The surface of 6-carboxy-5,6,7,8-tetrahydropterin synthase from Streptosporangiaceae poses a mixed chemical problem. At this site, aromatic and aliphatic side chains lie among histidines and charged loops, so a binder must cover nonpolar surface while leaving polar groups with partners. Every structure and binding effect described here is a computed prediction, not a measurement.

Target sequence: MPVRGERTTRVFTTVFTRQFCASHQVPYLPGELAQLHGHTWRVSLTVAGPSLDAHGLLVDEAAFAASMGGFISTRLDHSTMVGAGDPFTPILDAHGKKLFVFGSDYDGAAWPTSQALALMLAHHGHGWLAAASDRKDVLLASVTVHTTEDVTATWHNPTLLPALTFTR

Starting 80-residue minibinder: MSEREEVVEEVVELILDGEFDEAIDLAESAIEEAETDDDEEFYGVVLLQVRIGEALGPNSEEIRQETANRIREYLEEAEA

A model of the two together, with the target as the first chain:
Amino acid sequence: MPVRGERTTRVFTTVFTRQFCASHQVPYLPGELAQLHGHTWRVSLTVAGPSLDAHGLLVDEAAFAASMGGFISTRLDHSTMVGAGDPFTPILDAHGKKLFVFGSDYDGAAWPTSQALALMLAHHGHGWLAAASDRKDVLLASVTVHTTEDVTATWHNPTLLPALTFTR
Amino acid sequence: MSEREEVVEEVVELILDGEFDEAIDLAESAIEEAETDDDEEFYGVVLLQVRIGEALGPNSEEIRQETANRIREYLEEAEA
């Protein structure tokens, strides 16, 4: 049987990967997250679409990479990611540290977990695509955040997930 | 004010109030009631933007405003 969704299927993906170094803490959690500590963070943003543009591309790869890379290098690399409610935030700020403050610089999550970072990068990646692309069918499909412990956190665009058992 | 403008402004008001569930219902109703393929596609894109905004943060004032702006801009593009 021919696949009914074949013409609406996103058959192409492009993955943008960046790496940066930053510290973070989530002081109310047990274990390592309660401690101020650093990772080399690897992040991957996946763009998906059904067809190529006149240049044979899914998206302007150089422009997308420059936008996400510029945001990461300017705001996240060599920073400390903290929550606005973290009692260390005003101390670090008073000592002139480079901070990215969840609940302030980004209001979609209050604390810098790997999941919150994935969500924040999804916000930026979606925003760029919506502003820079005339194509309504080229979407951010996912953002994956990988730390040094082989643990990943992924945000998935729910409009691109296959049939879900809980969509009823 | 066109029918598209009326629906879009109602969706935008709901989004800015954080009522993404109601905005989804409104967009879905507009799709079901669409009389043309062009209107069906138009409201389908609106629904898509509302669902993505909800997934990015329905309690984020920044996401609410950005989602609303994108939907209004899409209306202007579609009517140009």

The binder meets the target mainly through helices 3 and 4. All mutations are in the binder, and each step starts from the working design, the best so far.

## Step 1: I31V and L48Q

I31 in helix 2 has no steady target contact, while L48 in helix 3 rests against target L139 and T159. The I31V/L48Q variant is predicted to be a much stronger binder than the starting design, and both mutations are kept. Q48 preserves the packing and adds a hydrogen bond to the backbone of target K136. Its amide probably suits this partly polar spot, although I31V may also contribute.

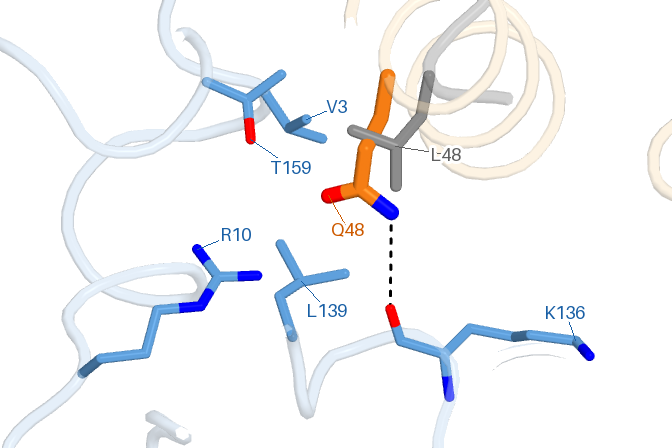
L48Q near target K136, L139 and T159, with the old side chain gray, the new one orange and target residues blue. In every panel, a dashed line is a polar contact in that particular model; the discussion ignores those that don't recur across predictions.

## Step 2: A55I and E62F

A55 in helix 3 touches target W155 and P158, and its backbone hydrogen-bonds to W155. E62 in helix 4 lies against target H123, near D107. Together, A55I and E62F produce much looser predicted binding and are dropped. No reliable bound arrangement emerges, perhaps because one or both larger side chains crowd the interface.

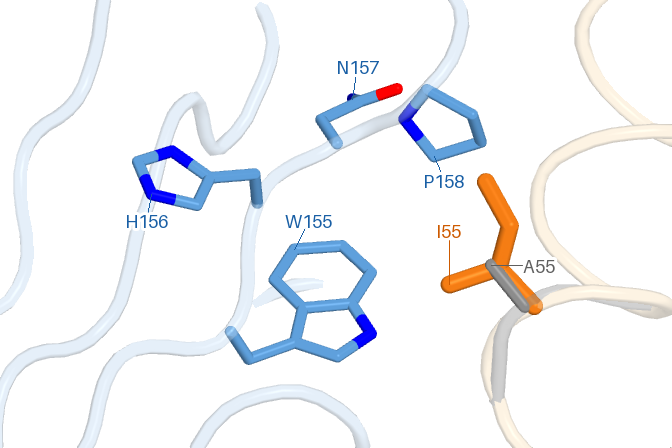
A55I overlaid on the earlier design's pose, beside target W155 and P158.

## Step 3: G44E, A55S and L56F

In helix 3, G44 has no steady contact, A55 meets target W155 and P158, and L56 sits among target A122, H123, H126 and W155. With G44E, A55S and L56F, binding is expected to improve, and all three are carried forward.

S55 hydrogen-bonds to W155, while F56 keeps the leucine's neighbors and gains a backbone hydrogen bond to target Y106. E44 finds no partner, and binder Q48 loses its hydrogen bond. The phenyl ring may fill the aromatic patch better, but its effect is not isolated.

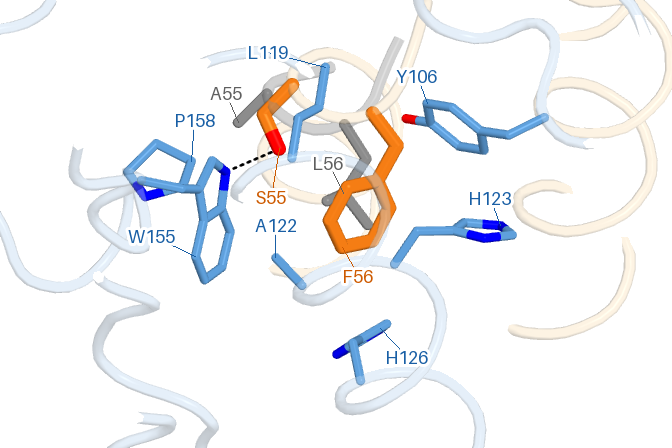
L56F and A55S among target Y106, H123, H126 and W155.

## Step 4: E41R, Q49P and E54D

Of these helix 3 residues, only Q49 reaches the target, grazing H126. In this binder, E41R, Q49P and E54D sharply reduce modelled binding and are discarded. None makes a steady contact, and binder Q48 and I63 lose their packing against target L139 and Y106, respectively. Proline lacks a backbone NH and may distort the helix here, though the other mutations could share the blame.

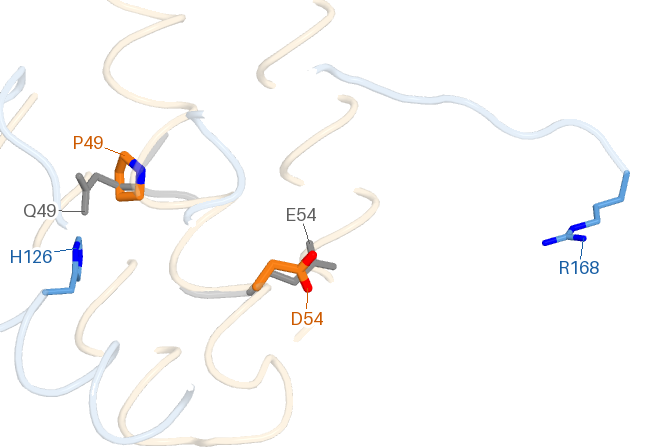
E54D and Q49P with target H126 and R168.

## Step 5: E41D and V45T

E41 has no steady partner, and V45, one turn along helix 3, brushes target K136. E41D with V45T appears unfavorable to predicted binding, so neither is kept. T45 does not hold that contact, and packing against target L139, H123 and A130 diminishes elsewhere. Both new residues are poor helix formers, which might shift how the binder sits.

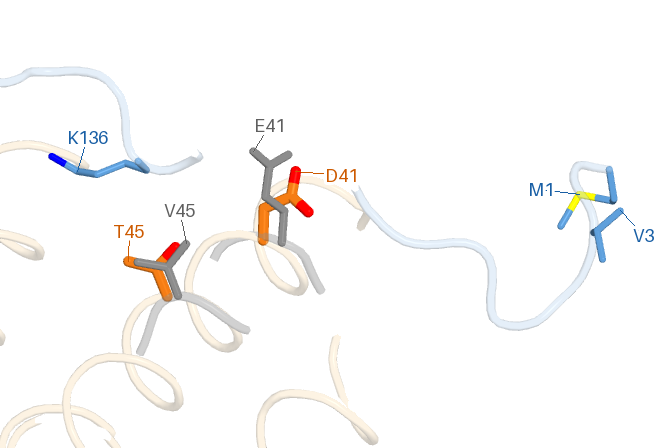
E41D and V45T near target M1, V3 and K136.

## Step 6: E44V and Q48I

E44 lacks a steady contact, whereas Q48 lies against target L139 and T159. Predicted affinity for the E44V/Q48I variant goes down, and the working design stands. I48 retains both neighbors, but binder I52 and R70 lose contact with target T159 and A130, respectively. Removing two polar side chains near the target's basic loops may be the cost.

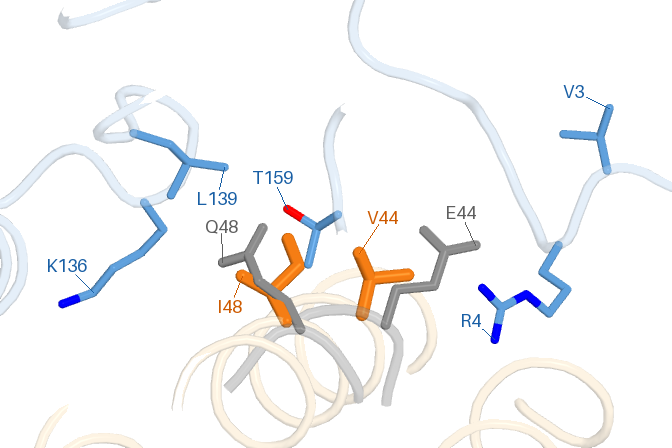
Q48I and E44V with target R4, K136, L139 and T159.

## Step 7: D21Q, E40K and G57L

D21 in helix 2 and E40 in helix 3 have no steady contacts, while G57, in the loop after helix 3, skims target G108. The D21Q/E40K/G57L variant is predicted to be a far weaker binder and is set aside. L57 reaches target G108 and L119, but neighboring binder residues lose contacts with target Y106 and D107. The loop may need glycine's flexibility, and the charge reversal at position 40 could also hurt.

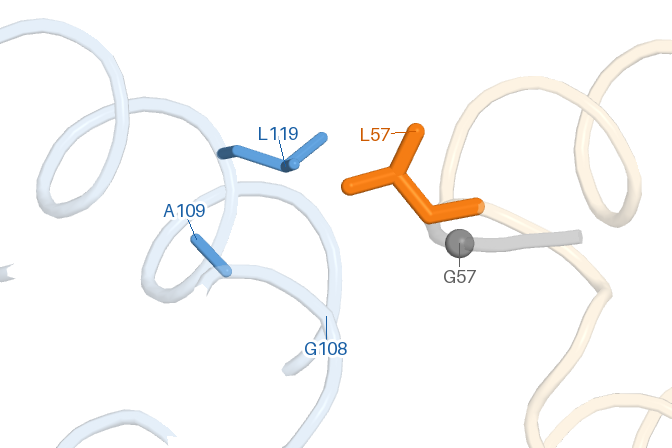
G57L beside target G108, A109 and L119.

## Step 8: R51L and I52P

In helix 3, R51 touches target T159, and I52 touches target H126, N157 and T159. Compared with the working design, R51L and I52P produce tighter computed binding, and both are adopted.

L51 covers target P158 and T159, while P52 retains only H126. Binder Q48 now hydrogen-bonds to target R10 and the K136 backbone, and binder Q49 to H126, although some packing is lost elsewhere. Proline usually disfavors a helix, but this pair may reposition helix 3 so that its glutamines reach partners.

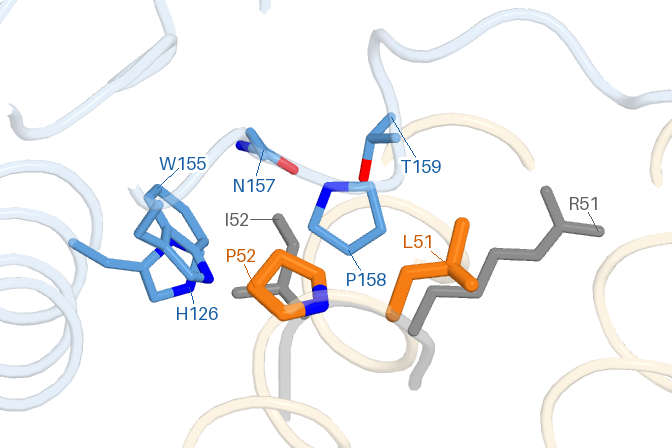
I52P and R51L with target H126, N157, P158 and T159.

## Step 9: V45E and F56E

V45 rests on target K136, and F56 occupies the patch formed by target A122, H123, H126 and W155. If V45E and F56E were made, binding would be expected to suffer severely, so they are rejected. The variant has no dependable placement on the target. Burying a carboxylate in place of the phenyl ring is the likeliest cause, though V45E is not tested separately.

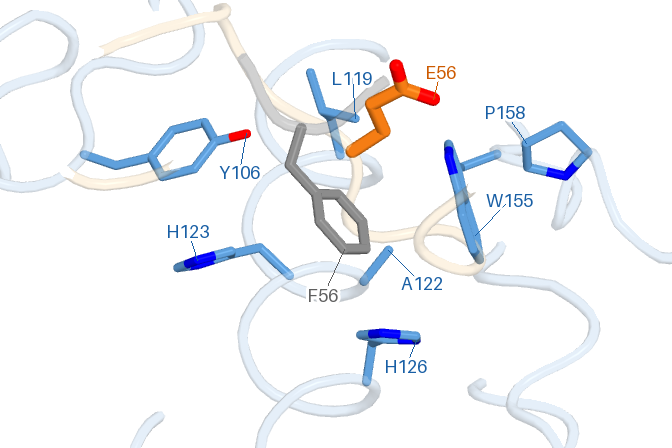
F56E overlaid on the earlier design's pose, among target A122, H123, H126 and W155.

## Step 10: E62K

E62 in helix 4 holds its negative charge close to target D107. In this binder, E62K boosts predicted binding and joins the working design. K62 only grazes D107, so relief of repulsion is a likelier explanation than a new salt bridge. The gain comes despite a lost salt bridge between binder E40 and target R4.

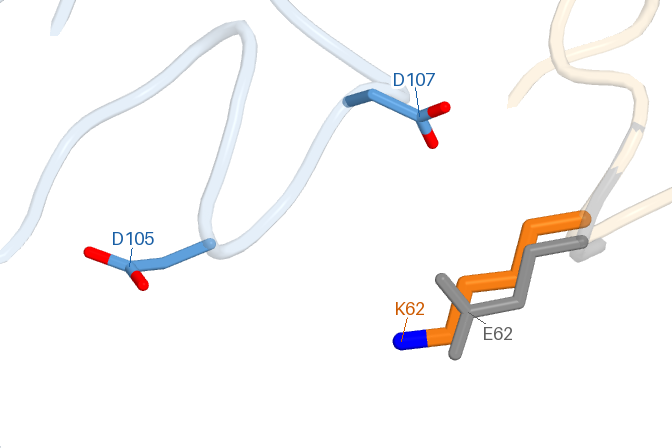
E62K near target D105 and D107.

## Step 11: Q48I

Q48 hydrogen-bonds to target R10 and the K136 backbone while lying against L139 and T159. On its own, Q48I seems strongly unfavorable to modelled binding, and glutamine stays. Isoleucine keeps the packing but forms neither hydrogen bond, which suggests that the amide supplies much of this position's value.

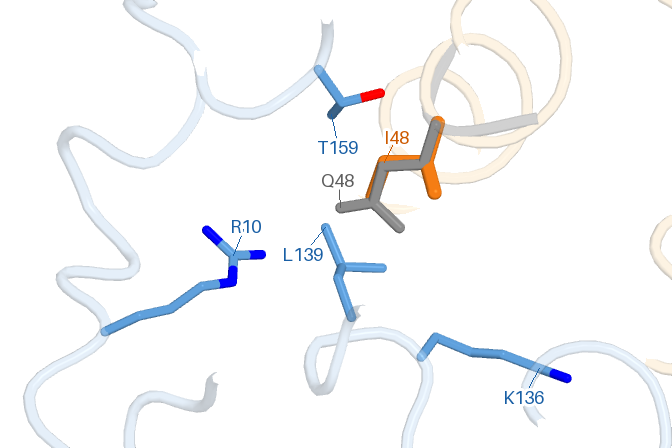
Q48I with target R10, K136, L139 and T159.

## Step 12: E32Q

E32 in helix 2 makes no steady contact with the target. Predicted affinity for the E32Q variant stays about the same, and the mutation is not retained. Q32 also finds no partner, so the charge here probably matters little.

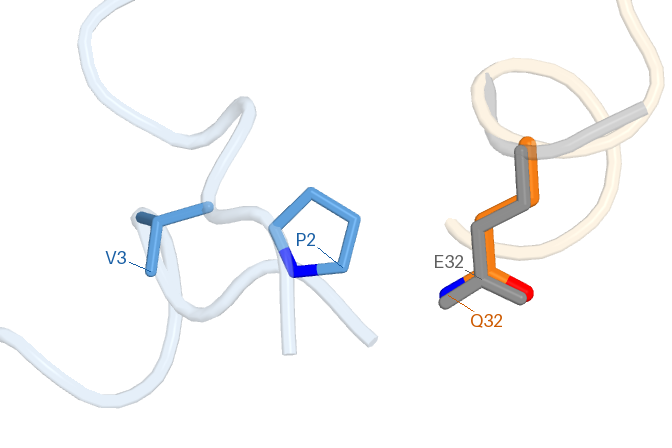
E32Q with target P2 and V3.

## Step 13: S55I

S55, near the end of helix 3, hydrogen-bonds to target W155. Set against the working design, the S55I variant is a much weaker predicted binder and is dropped. No trustworthy complex is obtained. Since both alanine and serine are accommodated, isoleucine's branched bulk is probably the main problem, consistent with step 2.

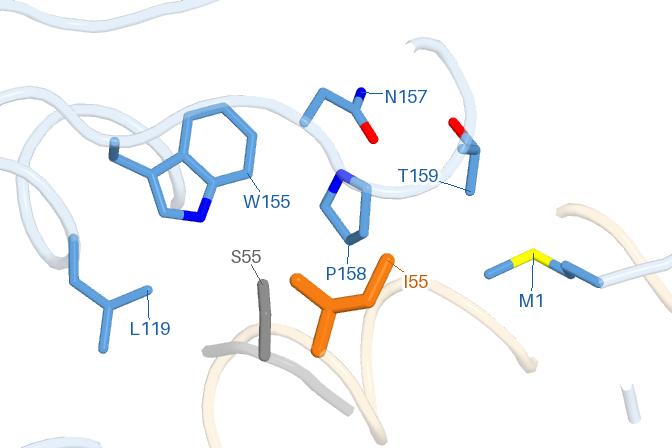
S55I near target W155, N157 and P158.

## Step 14: E32S

E32S shortens and neutralizes the helix 2 glutamate, which has no steady target partner. It produces roughly equivalent computed binding, and E32 remains. Serine likewise makes no lasting contact, supporting the view that this position contributes little to the interface.

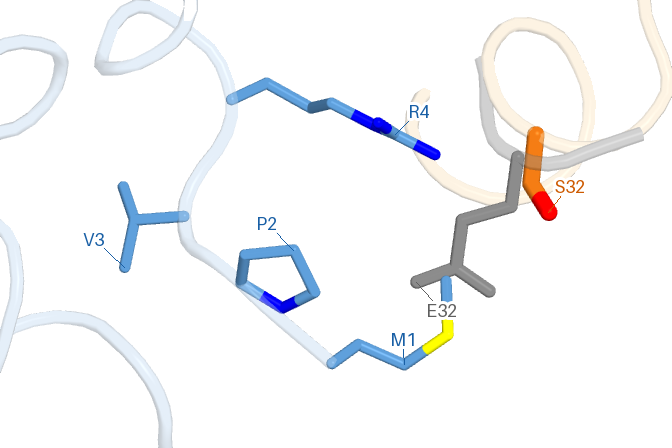
E32S with target M1, P2, V3 and R4.

## Step 15: E28D, I63Y and R70D

E28 in helix 2 forms a salt bridge with target R4, while I63 and R70 in helix 4 touch target H123 and A130, respectively. With E28D, I63Y and R70D, binding is expected to be badly compromised, and none is kept. The binder cannot be placed with confidence. A shorter acid, a bulky ring and a reversed charge could each disturb a contact, and their effects cannot be separated.

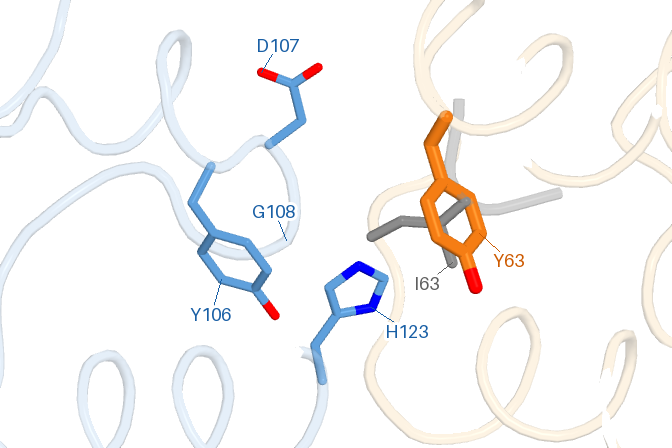
I63Y near target Y106, D107 and H123.

## Step 16: Q48H and E66Q

Q48 links target R10 and the K136 backbone, and E66 in helix 4 hydrogen-bonds to target H123. Q48H and E66Q reduce predicted binding and are discarded. Q66 keeps its hydrogen bond, whereas H48 retains the packing against target L139 and T159 but loses both bonds. That loss is the likelier cause, as in step 11.

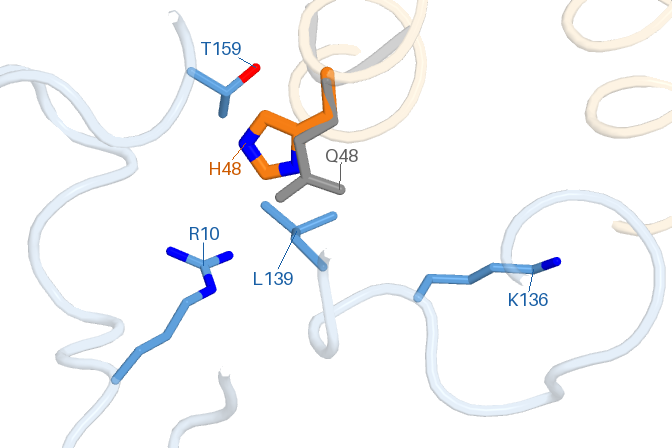
Q48H with target R10, K136, L139 and T159.

## Step 17: L51D and P52N

L51 lies against target R4, P158 and T159, and P52 against target H126. L51D with P52N appears unfavorable to computed binding, so the working design is unchanged. N52 adds hydrogen bonds to target N157 and T159, but D51 makes only glancing contact and binder Q48 loses both hydrogen bonds. The new polar contacts apparently do not repay those losses.

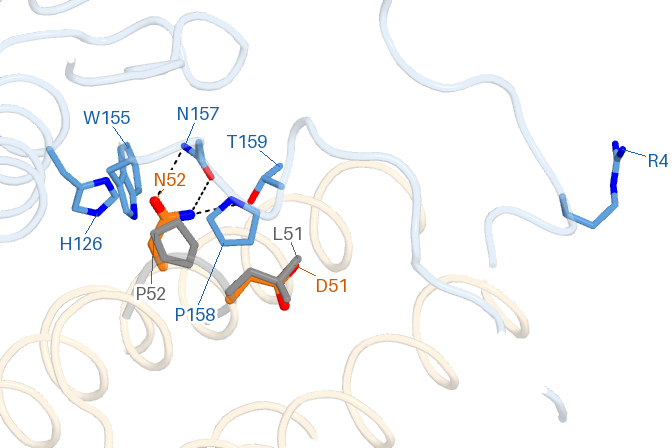
P52N and L51D with target H126, N157, P158 and T159.

## The final design

The best design is the one reached in step 10, carrying I31V, G44E, L48Q, R51L, I52P, A55S, L56F and E62K. It is predicted to bind far better than the starting design, with a confidently modelled interface.

Final sequence: MSEREEVVEEVVELILDGEFDEAIDLAESAVEEAETDDDEEFYEVVLQQVLPGESFGPNSEKIRQETANRIREYLEEAEA

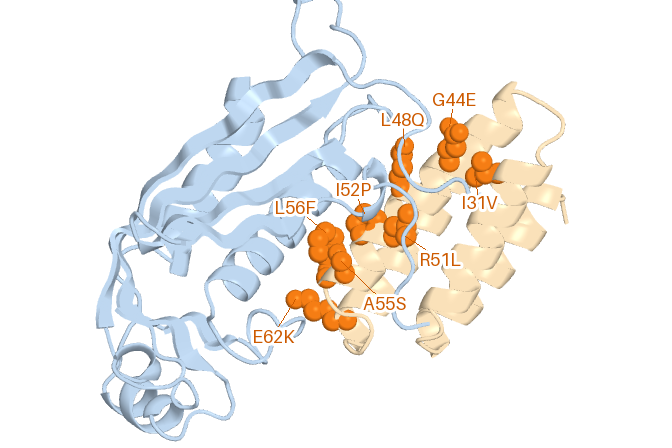
The final complex, with the target pale blue, the binder pale orange and side chains that differ from the start as orange spheres.

## What the target favors

The predictions favor an interface centered on binder helix 3. Position 48 is best served by glutamine, which packs against target L139 and T159 while hydrogen-bonding to R10 and the K136 backbone. Position 55 calls for a small side chain beside target W155, and position 56 for a large hydrophobic one among target A122, H123, H126 and W155. Leucine and proline at 51 and 52 are favored as a pair.

Around this core, the models favor compatible charges. Binder E28 pairs with target R4, E40 and E44 with target R7, and E77 with target K136, while lysine is preferred to glutamate at 62, near target D107. Binder I63 and E66 hold target H123.

The clearest choices to avoid are isoleucine at 48 or 55 and an acid at 62. Acids at 51 or 56, proline at 49, leucine at 57 and tyrosine at 63 also accompany weaker predicted binding, although each is tested only alongside other mutations.